Biochemist: How does a nanobody grip a site where greasy isoleucines and prolines lie among acidic and basic side chains? The target is a DUF3024 domain-containing protein from Lewinellaceae.

Target: MDNIKEYLDQYVQSIRPPAEIRPNLDINYSIENHSVYINEVRPRDYGNLADYRSYPNVKFTYVKSRNIWKIYWMRADLKWHAYTPAKEVNTIEDAIKVYDADEYGCFKG

Starting nanobody: QVQLAESGGGLVQAGGSLRLSCAASGRTSSLYSMGWFRQAPGKERDFVAGIKFDDGTTYYADSVKGRFTITRDNYKNTLYLQMDSLKPEDTAVYYCKGRNYDSEELRLYHVWGQGTLVTVSS

Predicted complex (target, then binder):
């Protein structure tokens, strides 16, 4: 767990927008149960810096019985869908590589 | 919108060098980082190297550390990848990628170039 958090901290720092943009548009991660989420953080209403929302665009879910990670993406219907190009990977590092590549523009396209 | 165009690919013997270029055009003021990925036939697209514009921090895949160097010409919005000590396993289509924001839509975007082929013969 601590090892995963250190890796995620380093990764997220490497992809954040410039500091001057962050009050209106930033990236963070969250961990809930067995899932890791990468989120865009922005105000609900443009320019309202007092009312921030977190919008996940990828979920990595650890499946303990198989020792693998499943990758899901958030589509316009606001539901999690399996990421068909790479449904399962062996490590969180591999999951991050798939997300970072964003080969088909599903996460940030 | 931002457009990326790669150039500099070609055929080279193992141990040789190539320099790739990626020219960015359009709404380039909203680009905040760029990088290189590569994809061999039938394989996934893998990260190679990246650079953050705000502090100049560079990142490299372990497989290319010490052999590849990423640089950026701030005035021309051009990204370079100097590839030295090339190996046959470096054979791939190399893609330039940009990370971008849109302050009006409050969105982060990725943008890709079309790719340039590098072939390293033994």
């Amino acid at each position: 767990m601590d090892n995963i958090k250190e890796y995620l901290d380093q990764y997220v720092q490497s992809i954040r927008p410039p500091a001057e943009i962050r009050p209106n548009l930033d990236i963070n991660y969250s961990i809930e149960n067995h899932s890791v989420y990468i989120n865009e953080v922005r105000p609900r209403d443009y320019g309202n810096l007092a009312d921030y929302r977190s919008y996940p665009n990828v979920k990595f879910t650890y499946v303990k019985s198989r020792n693998i990670w499943k990758i899901y993406w958030m589509r316009a219907d606001l539901k999690w869908h399996a990421y068909t190009p790479a449904k399962e990977v062996n490590t969180i590092e591999d999951a991050i590589k798939v997300y970072d590549a964003d080969e088909y523009g599903c996460f940030k396209g | 919108q931002v457009q990326l165009a790669e150039s500099g690919g070609g055929l080279v013997q193992a141990g040789g060098s190539l320099r790739l270029s990626c020219a960015a055009s359009g709404r380039t003021s909203s680009l905040y980082s760029m990088g290189w990925f590569r994809q061999a036939p039938g394989k996934e697209r893998d990260f190679v190297a990246g650079i953050k514009f705000d502090d100049g921090t560079t990142y490299y895949a372990d497989s290319v550390k010490g052999r590849f160097t990423i640089t950026r010409d701030n005035y021309k919005n051009t990204l370079y990848l100097q590839m030295d000590s090339l190996k046959p396993e470096d054979t791939a289509v190399y893609y330039c990628k940009g990370r971008n924001y849109d302050s009006e839509e409050l969105r982060l975007y990725h943008v890709w170039g079309q790719g340039t082929l590098v072939t390293v013969s033994s």

Structural biologist: It has to cover the nonpolar surface while giving buried polar groups partners. None of these binders has been made or assayed, so structures and outcomes alike are predictions. Numbering is sequential along each chain, not an antibody scheme.

Biochemist: Take Tyr109Arg, in the binder's CDR3. The tyrosine only grazes target Lys108 and Gly109.

Structural biologist: It is computed to be neutral, and the starting design remains the running best. Arginine grazes the same pair, so little seems to change.

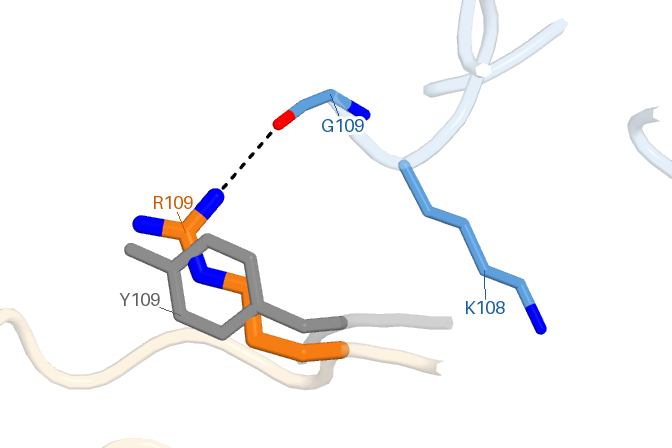
Tyr109Arg beside target Lys108 and Gly109, with the old side chain gray, the new one orange and target residues blue. The close-ups each come from a single predicted structure, whose polar contacts are dashed; the description keeps to bonds found in a majority of the models.

Biochemist: What about Tyr32Ile with Lys97His? The CDR1 tyrosine rests on target Pro17 and Pro18, and the lysine hydrogen-bonds to the target's Asp100 backbone.

Structural biologist: The pair is computed to be strongly unfavorable, with no reliable binding pose. Losing either the ring or the lysine's reach could be responsible.

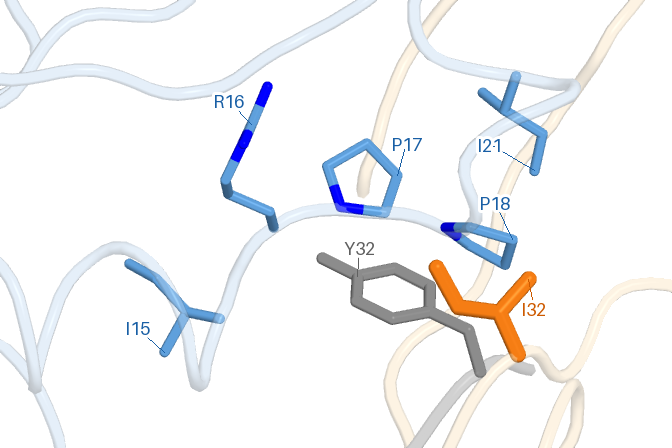
Tyr32Ile near target Ile15, Pro17 and Pro18.

Biochemist: And Asp54Asn, Tyr59Ser and Leu108Ser? The aspartate has no steady partner, the tyrosine touches target Ser14, and the leucine nestles among target Pro17, Leu25, Ile27, Glu40 and Lys108.

Structural biologist: This mutant is computed to be very unfavorable and cannot be placed confidently. I suspect serine leaves the leucine's hydrophobic niche unfilled, though that mutation is not isolated.

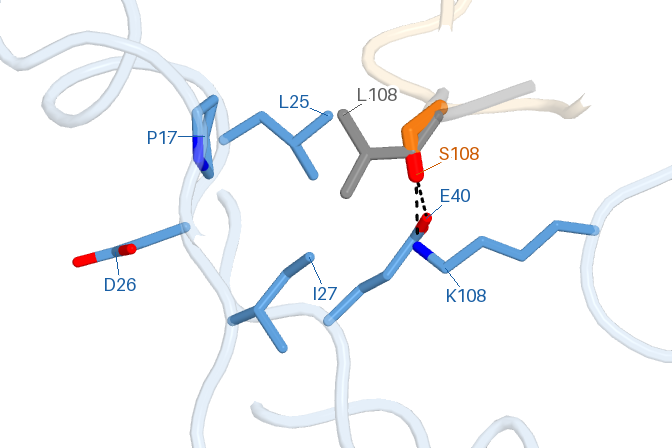
Leu108Ser amid target Pro17, Leu25, Ile27 and Glu40.

Biochemist: Arg99Met changes a CDR3 residue that lies against target Ile15 and salt-bridges to target Asp100.

Structural biologist: That is computed to be strongly unfavorable. Methionine finds no lasting contact, so the bridge apparently goes without compensation.

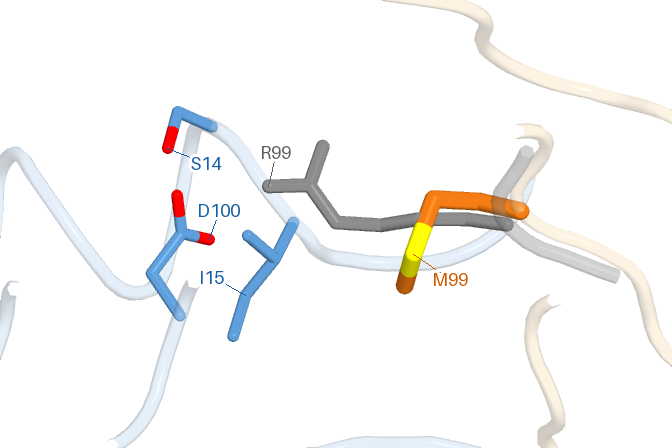
Arg99Met near target Ile15 and Asp100.

Biochemist: Consider Lys52Arg, Tyr109Arg and His110Asn. In CDR2, the lysine touches target Ser14 and bonds to the target's Gln13 backbone. The tyrosine is peripheral, while the histidine bonds to target Asp102 and the target's Lys108 backbone.

Structural biologist: Together they are computed to be favorable, giving a new running best. Binder Arg52 bonds to the backbone of target Ser14 and Arg16, plausibly because guanidinium can span several carbonyls. Binder Arg109 reaches the target's Gly109 backbone, and Asn110 keeps the bond to target Asp102. Tyr109Arg alone is neutral, but the credit here cannot be divided.

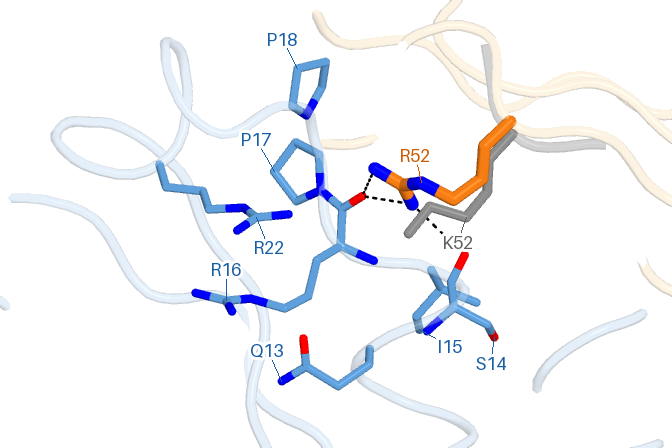
Lys52Arg beside target Gln13, Ser14, Arg16 and Arg22.

Biochemist: Now Arg99Gly with Arg107Asp. The first arginine pairs with target Asp100, the second with target Glu40, close to target Arg42.

Structural biologist: The combination is computed to be highly unfavorable, and no dependable pose emerges. Both salt bridges are forfeited, and aspartate may repel the glutamate.

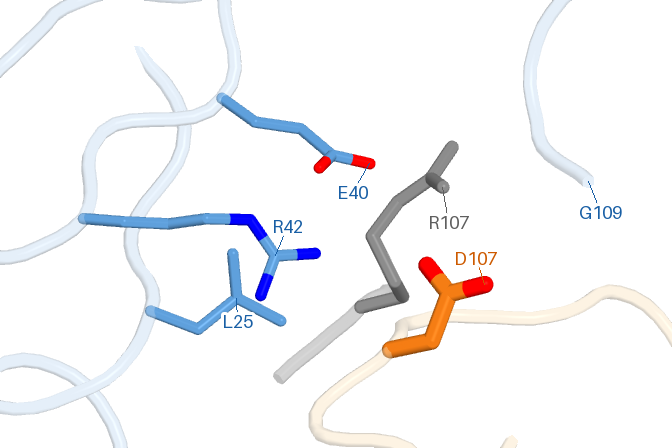
Arg107Asp near target Glu40 and Arg42.

Biochemist: Asn110Gln lengthens an amide that bonds to target Asp102 and touches target Lys108.

Structural biologist: The effect is computed to be negligible, so asparagine stays. Glutamine bonds to both residues, but the extra bonding brings no evident gain.

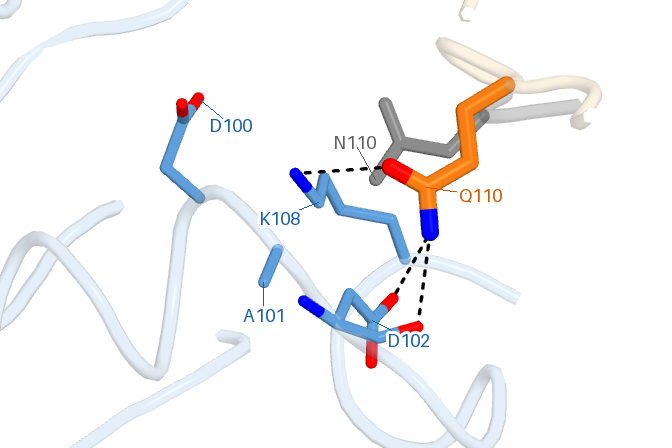
Asn110Gln beside target Asp102 and Lys108.

Biochemist: What of Arg52Asn, Tyr59Leu and Leu106Lys? The arginine holds target backbone, the tyrosine meets target Ser14, and the leucine covers target Asn24, Leu25, Arg42 and Tyr46.

Structural biologist: They are computed to be markedly unfavorable. Binder positions 52 and 59 disengage, Lys106 retains only target Tyr46, and binder Leu108 loses its backbone bond to target Glu40. The site seems to loosen at both ends.

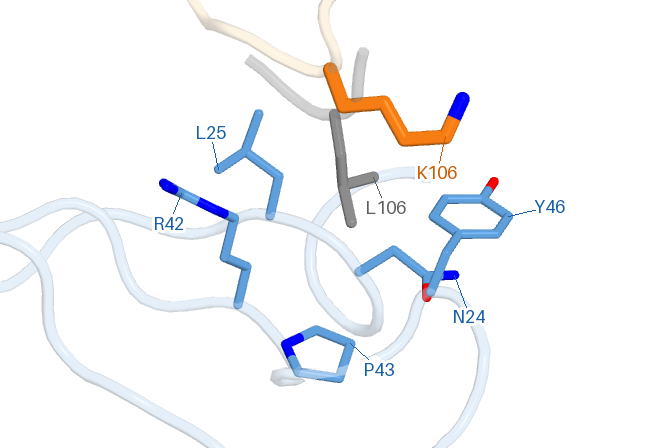
Leu106Lys near target Asn24, Leu25, Arg42 and Tyr46.

Biochemist: Then Tyr32Phe, Arg52Leu and Arg107Gly? These residues hold the target's proline pair, its Ser14 and Arg16 backbone, and its Glu40, respectively.

Structural biologist: This set is computed to be strongly unfavorable. Phenylalanine still covers the prolines, whereas leucine and glycine hardly reach the target. The lost arginine interactions are the likelier cause.

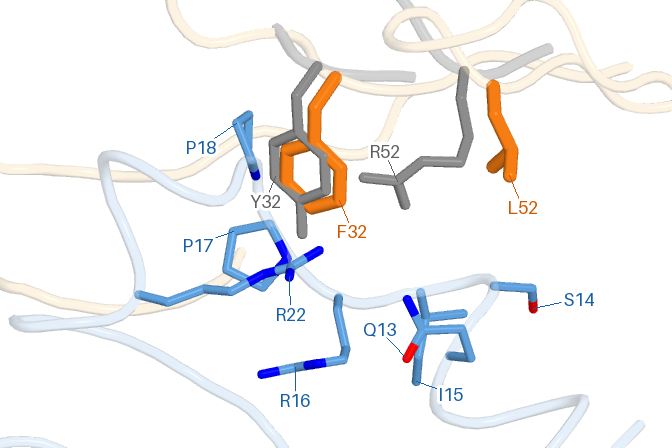
Tyr32Phe and Arg52Leu near target Ser14, Arg16, Pro17 and Pro18.

Biochemist: Ser33Ile alters a CDR1 residue with no steady target contact.

Structural biologist: It is computed to be favorable and joins the running best. Isoleucine settles against target Ile15, probably burying nonpolar surface that serine leaves open. Binder Asn110 and Trp112 also gain bonds to target backbone.

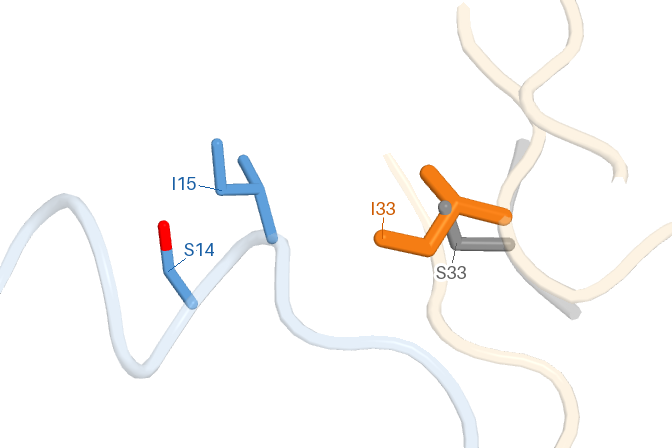
Ser33Ile beside target Ser14 and Ile15.

Biochemist: Next door, Tyr32Asn replaces the ring lying on target Pro17 and Pro18.

Structural biologist: That exchange is computed to be very unfavorable. Asparagine bonds to the target's Arg16 backbone and keeps Pro18 but loses Pro17. A small amide seems a poor substitute for an aromatic face against proline rings.

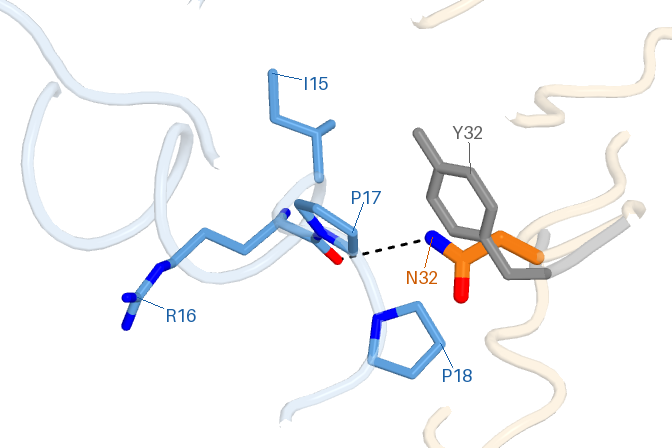
Tyr32Asn near target Arg16, Pro17 and Pro18.

Biochemist: How do Tyr59Asn and Tyr101His fare? The tyrosines touch target Ser14 and Ile21, respectively.

Structural biologist: They are computed to be neutral and are not kept. Histidine preserves the contact with target Ile21, while asparagine makes none, suggesting that the Ser14 contact is dispensable.

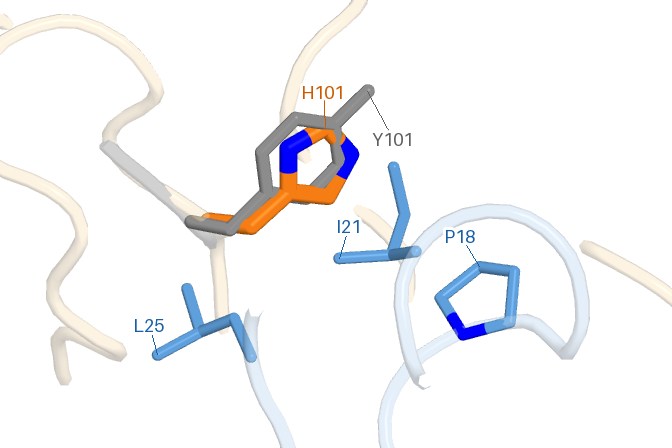
Tyr101His near target Pro18, Ile21 and Leu25.

Biochemist: Take Asp54Tyr with Asn110Asp. The aspartate brushes target Pro18, and the asparagine bonds to target Asp102 and the target's Lys108 backbone.

Structural biologist: The result is computed to be strongly unfavorable. Binder Tyr54 bonds to target Arg22, but binder Arg52 shifts off the target's Arg16 backbone. Binder Asp110 pairs with target Lys108 yet sits beside target Asp102, where repulsion may outweigh that gain.

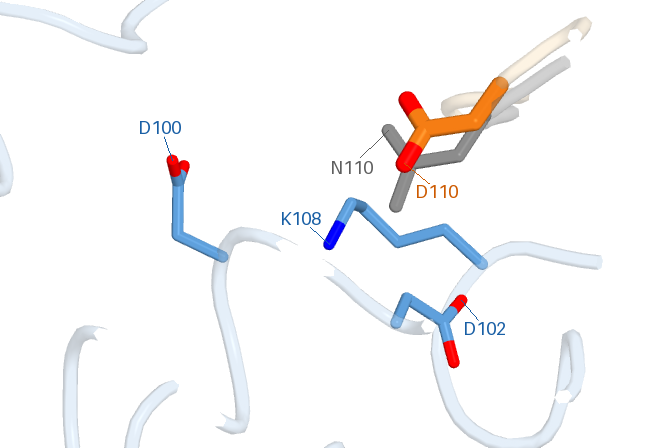
Asn110Asp near target Asp100, Asp102 and Lys108.

Biochemist: And Arg99Pro? The arginine now bonds to target Tyr11 as well as engaging target Ile15 and Asp100.

Structural biologist: Proline is computed to be highly unfavorable. It has no stable contact, and binder Asn110 and Trp112 lose bonds to target backbone, perhaps because its rigid ring distorts CDR3.

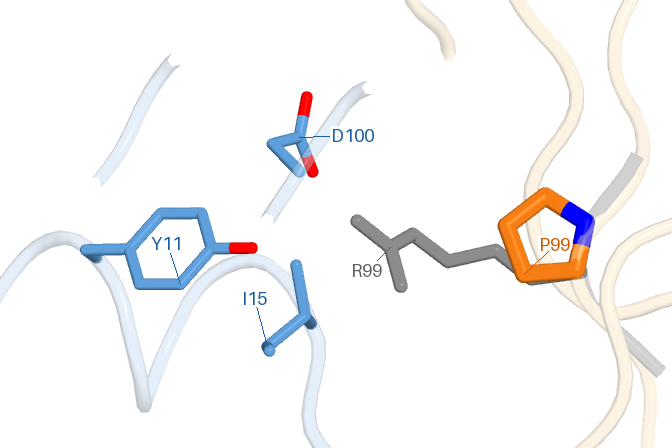
Arg99Pro near target Tyr11, Ile15 and Asp100.

Biochemist: What about Tyr32Pro, Tyr101Phe and Leu108Asn? The tyrosines cover the target's prolines and Ile21, and the leucine contacts target Pro17, Leu25 and Lys108.

Structural biologist: The trio is computed to be strongly unfavorable. Binder Pro32 keeps only target Pro18, and Asn108 only a bond to target Glu40. Binder Phe101 moves onto target Pro17, Leu25 and Ile27, apparently without making up for the lost packing.

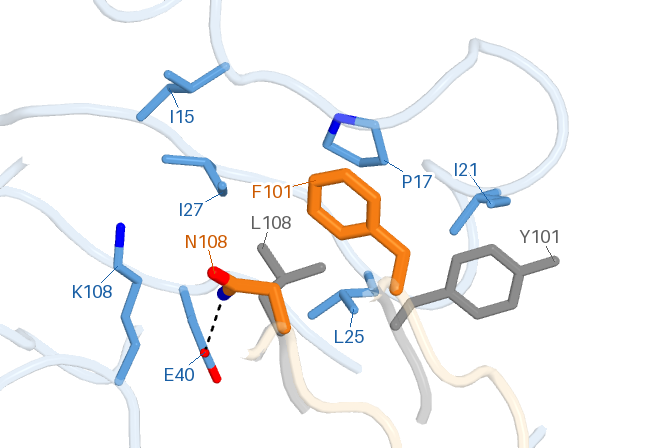
Leu108Asn and Tyr101Phe near target Pro17, Ile21, Leu25, Ile27 and Glu40.

Biochemist: Consider Tyr59Glu with Arg99Leu. The tyrosine touches target Ser14. The arginine engages target Tyr11, Ile15 and Asp100, but lies near the positive target Lys108.

Structural biologist: This pair is computed to be favorable and becomes the running best. Glutamate has no steady partner. Leucine fits against target Ile15 and Lys108, and binder Tyr32 gains a bond to the target's Ile15 backbone. Packing and reduced repulsion may repay the lost salt bridge. Methionine's poor showing, in a binder without Ile33, suggests that shape or context matters, and neither mutation is isolated here.

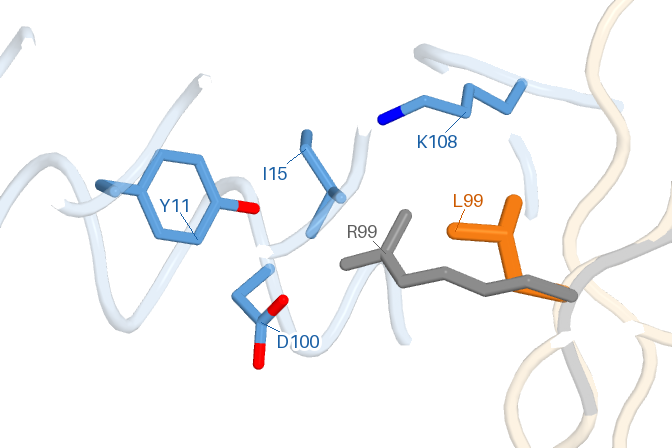
Arg99Leu near target Tyr11, Ile15, Asp100 and Lys108.

Biochemist: And Leu108Tyr with Asn110Lys? The leucine sits among target Pro17, Leu25, Ile27 and Lys108, and the asparagine bonds to target Asp102 and the target's Lys108 backbone.

Structural biologist: They are computed to be very unfavorable. Lysine gains a salt bridge to target Asp102 and a bond to the target's Tyr99 backbone, but leaves target Lys108. Tyrosine contacts target Ile27 and Glu40 while losing Pro17 and Leu25, so it may be too bulky for the niche.

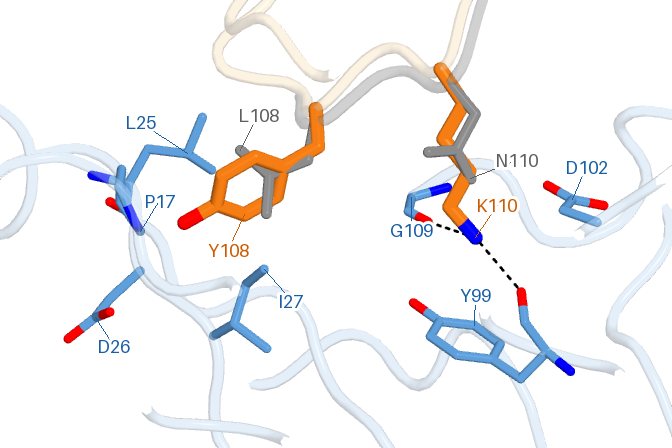
Leu108Tyr and Asn110Lys near target Pro17, Leu25, Ile27, Tyr99 and Asp102.

Biochemist: Which design is best overall?

Structural biologist: The one carrying Ser33Ile, Lys52Arg, Tyr59Glu, Arg99Leu, Tyr109Arg and His110Asn. It is computed to be far more favorable than the start, with a confidently predicted interface.

Final nanobody: QVQLAESGGGLVQAGGSLRLSCAASGRTSSLYIMGWFRQAPGKERDFVAGIRFDDGTTEYADSVKGRFTITRDNYKNTLYLQMDSLKPEDTAVYYCKGLNYDSEELRLRNVWGQGTLVTVSS

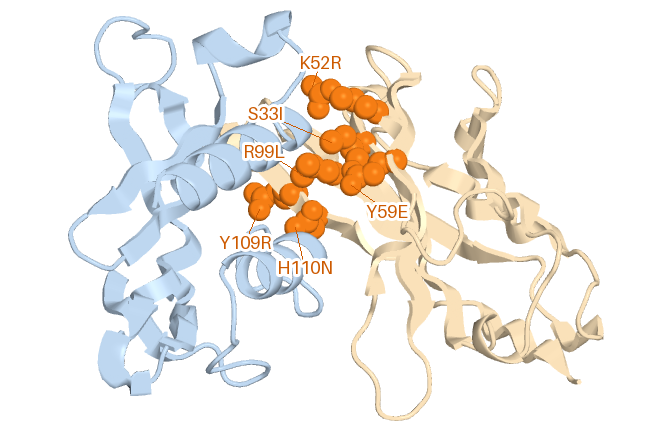
The final complex, with the target pale blue, the binder pale orange and side chains that differ from the start as orange spheres.

Biochemist: So what does this target want from a binder?

Structural biologist: The predictions favor a nonpolar center: an aromatic ring at binder position 32 over the target's prolines, Ile33 and Leu99 against target Ile15, and Leu108 among target Pro17, Leu25 and Ile27. Around it, they favor binder Arg52, Lys97 and Arg109 bonding to target backbone, Arg107 facing target Glu40, and a neutral amide at 110 beside target Asp102. Binder position 59 appears tolerant, and 101 accepts histidine.

They disfavor asparagine at binder position 32 and proline at 99, as well as methionine there in the starting context. With less certainty, since these come in combinations, they argue against polar or oversized residues at 108, a charge at 110, and removing the arginines at 52 and 107.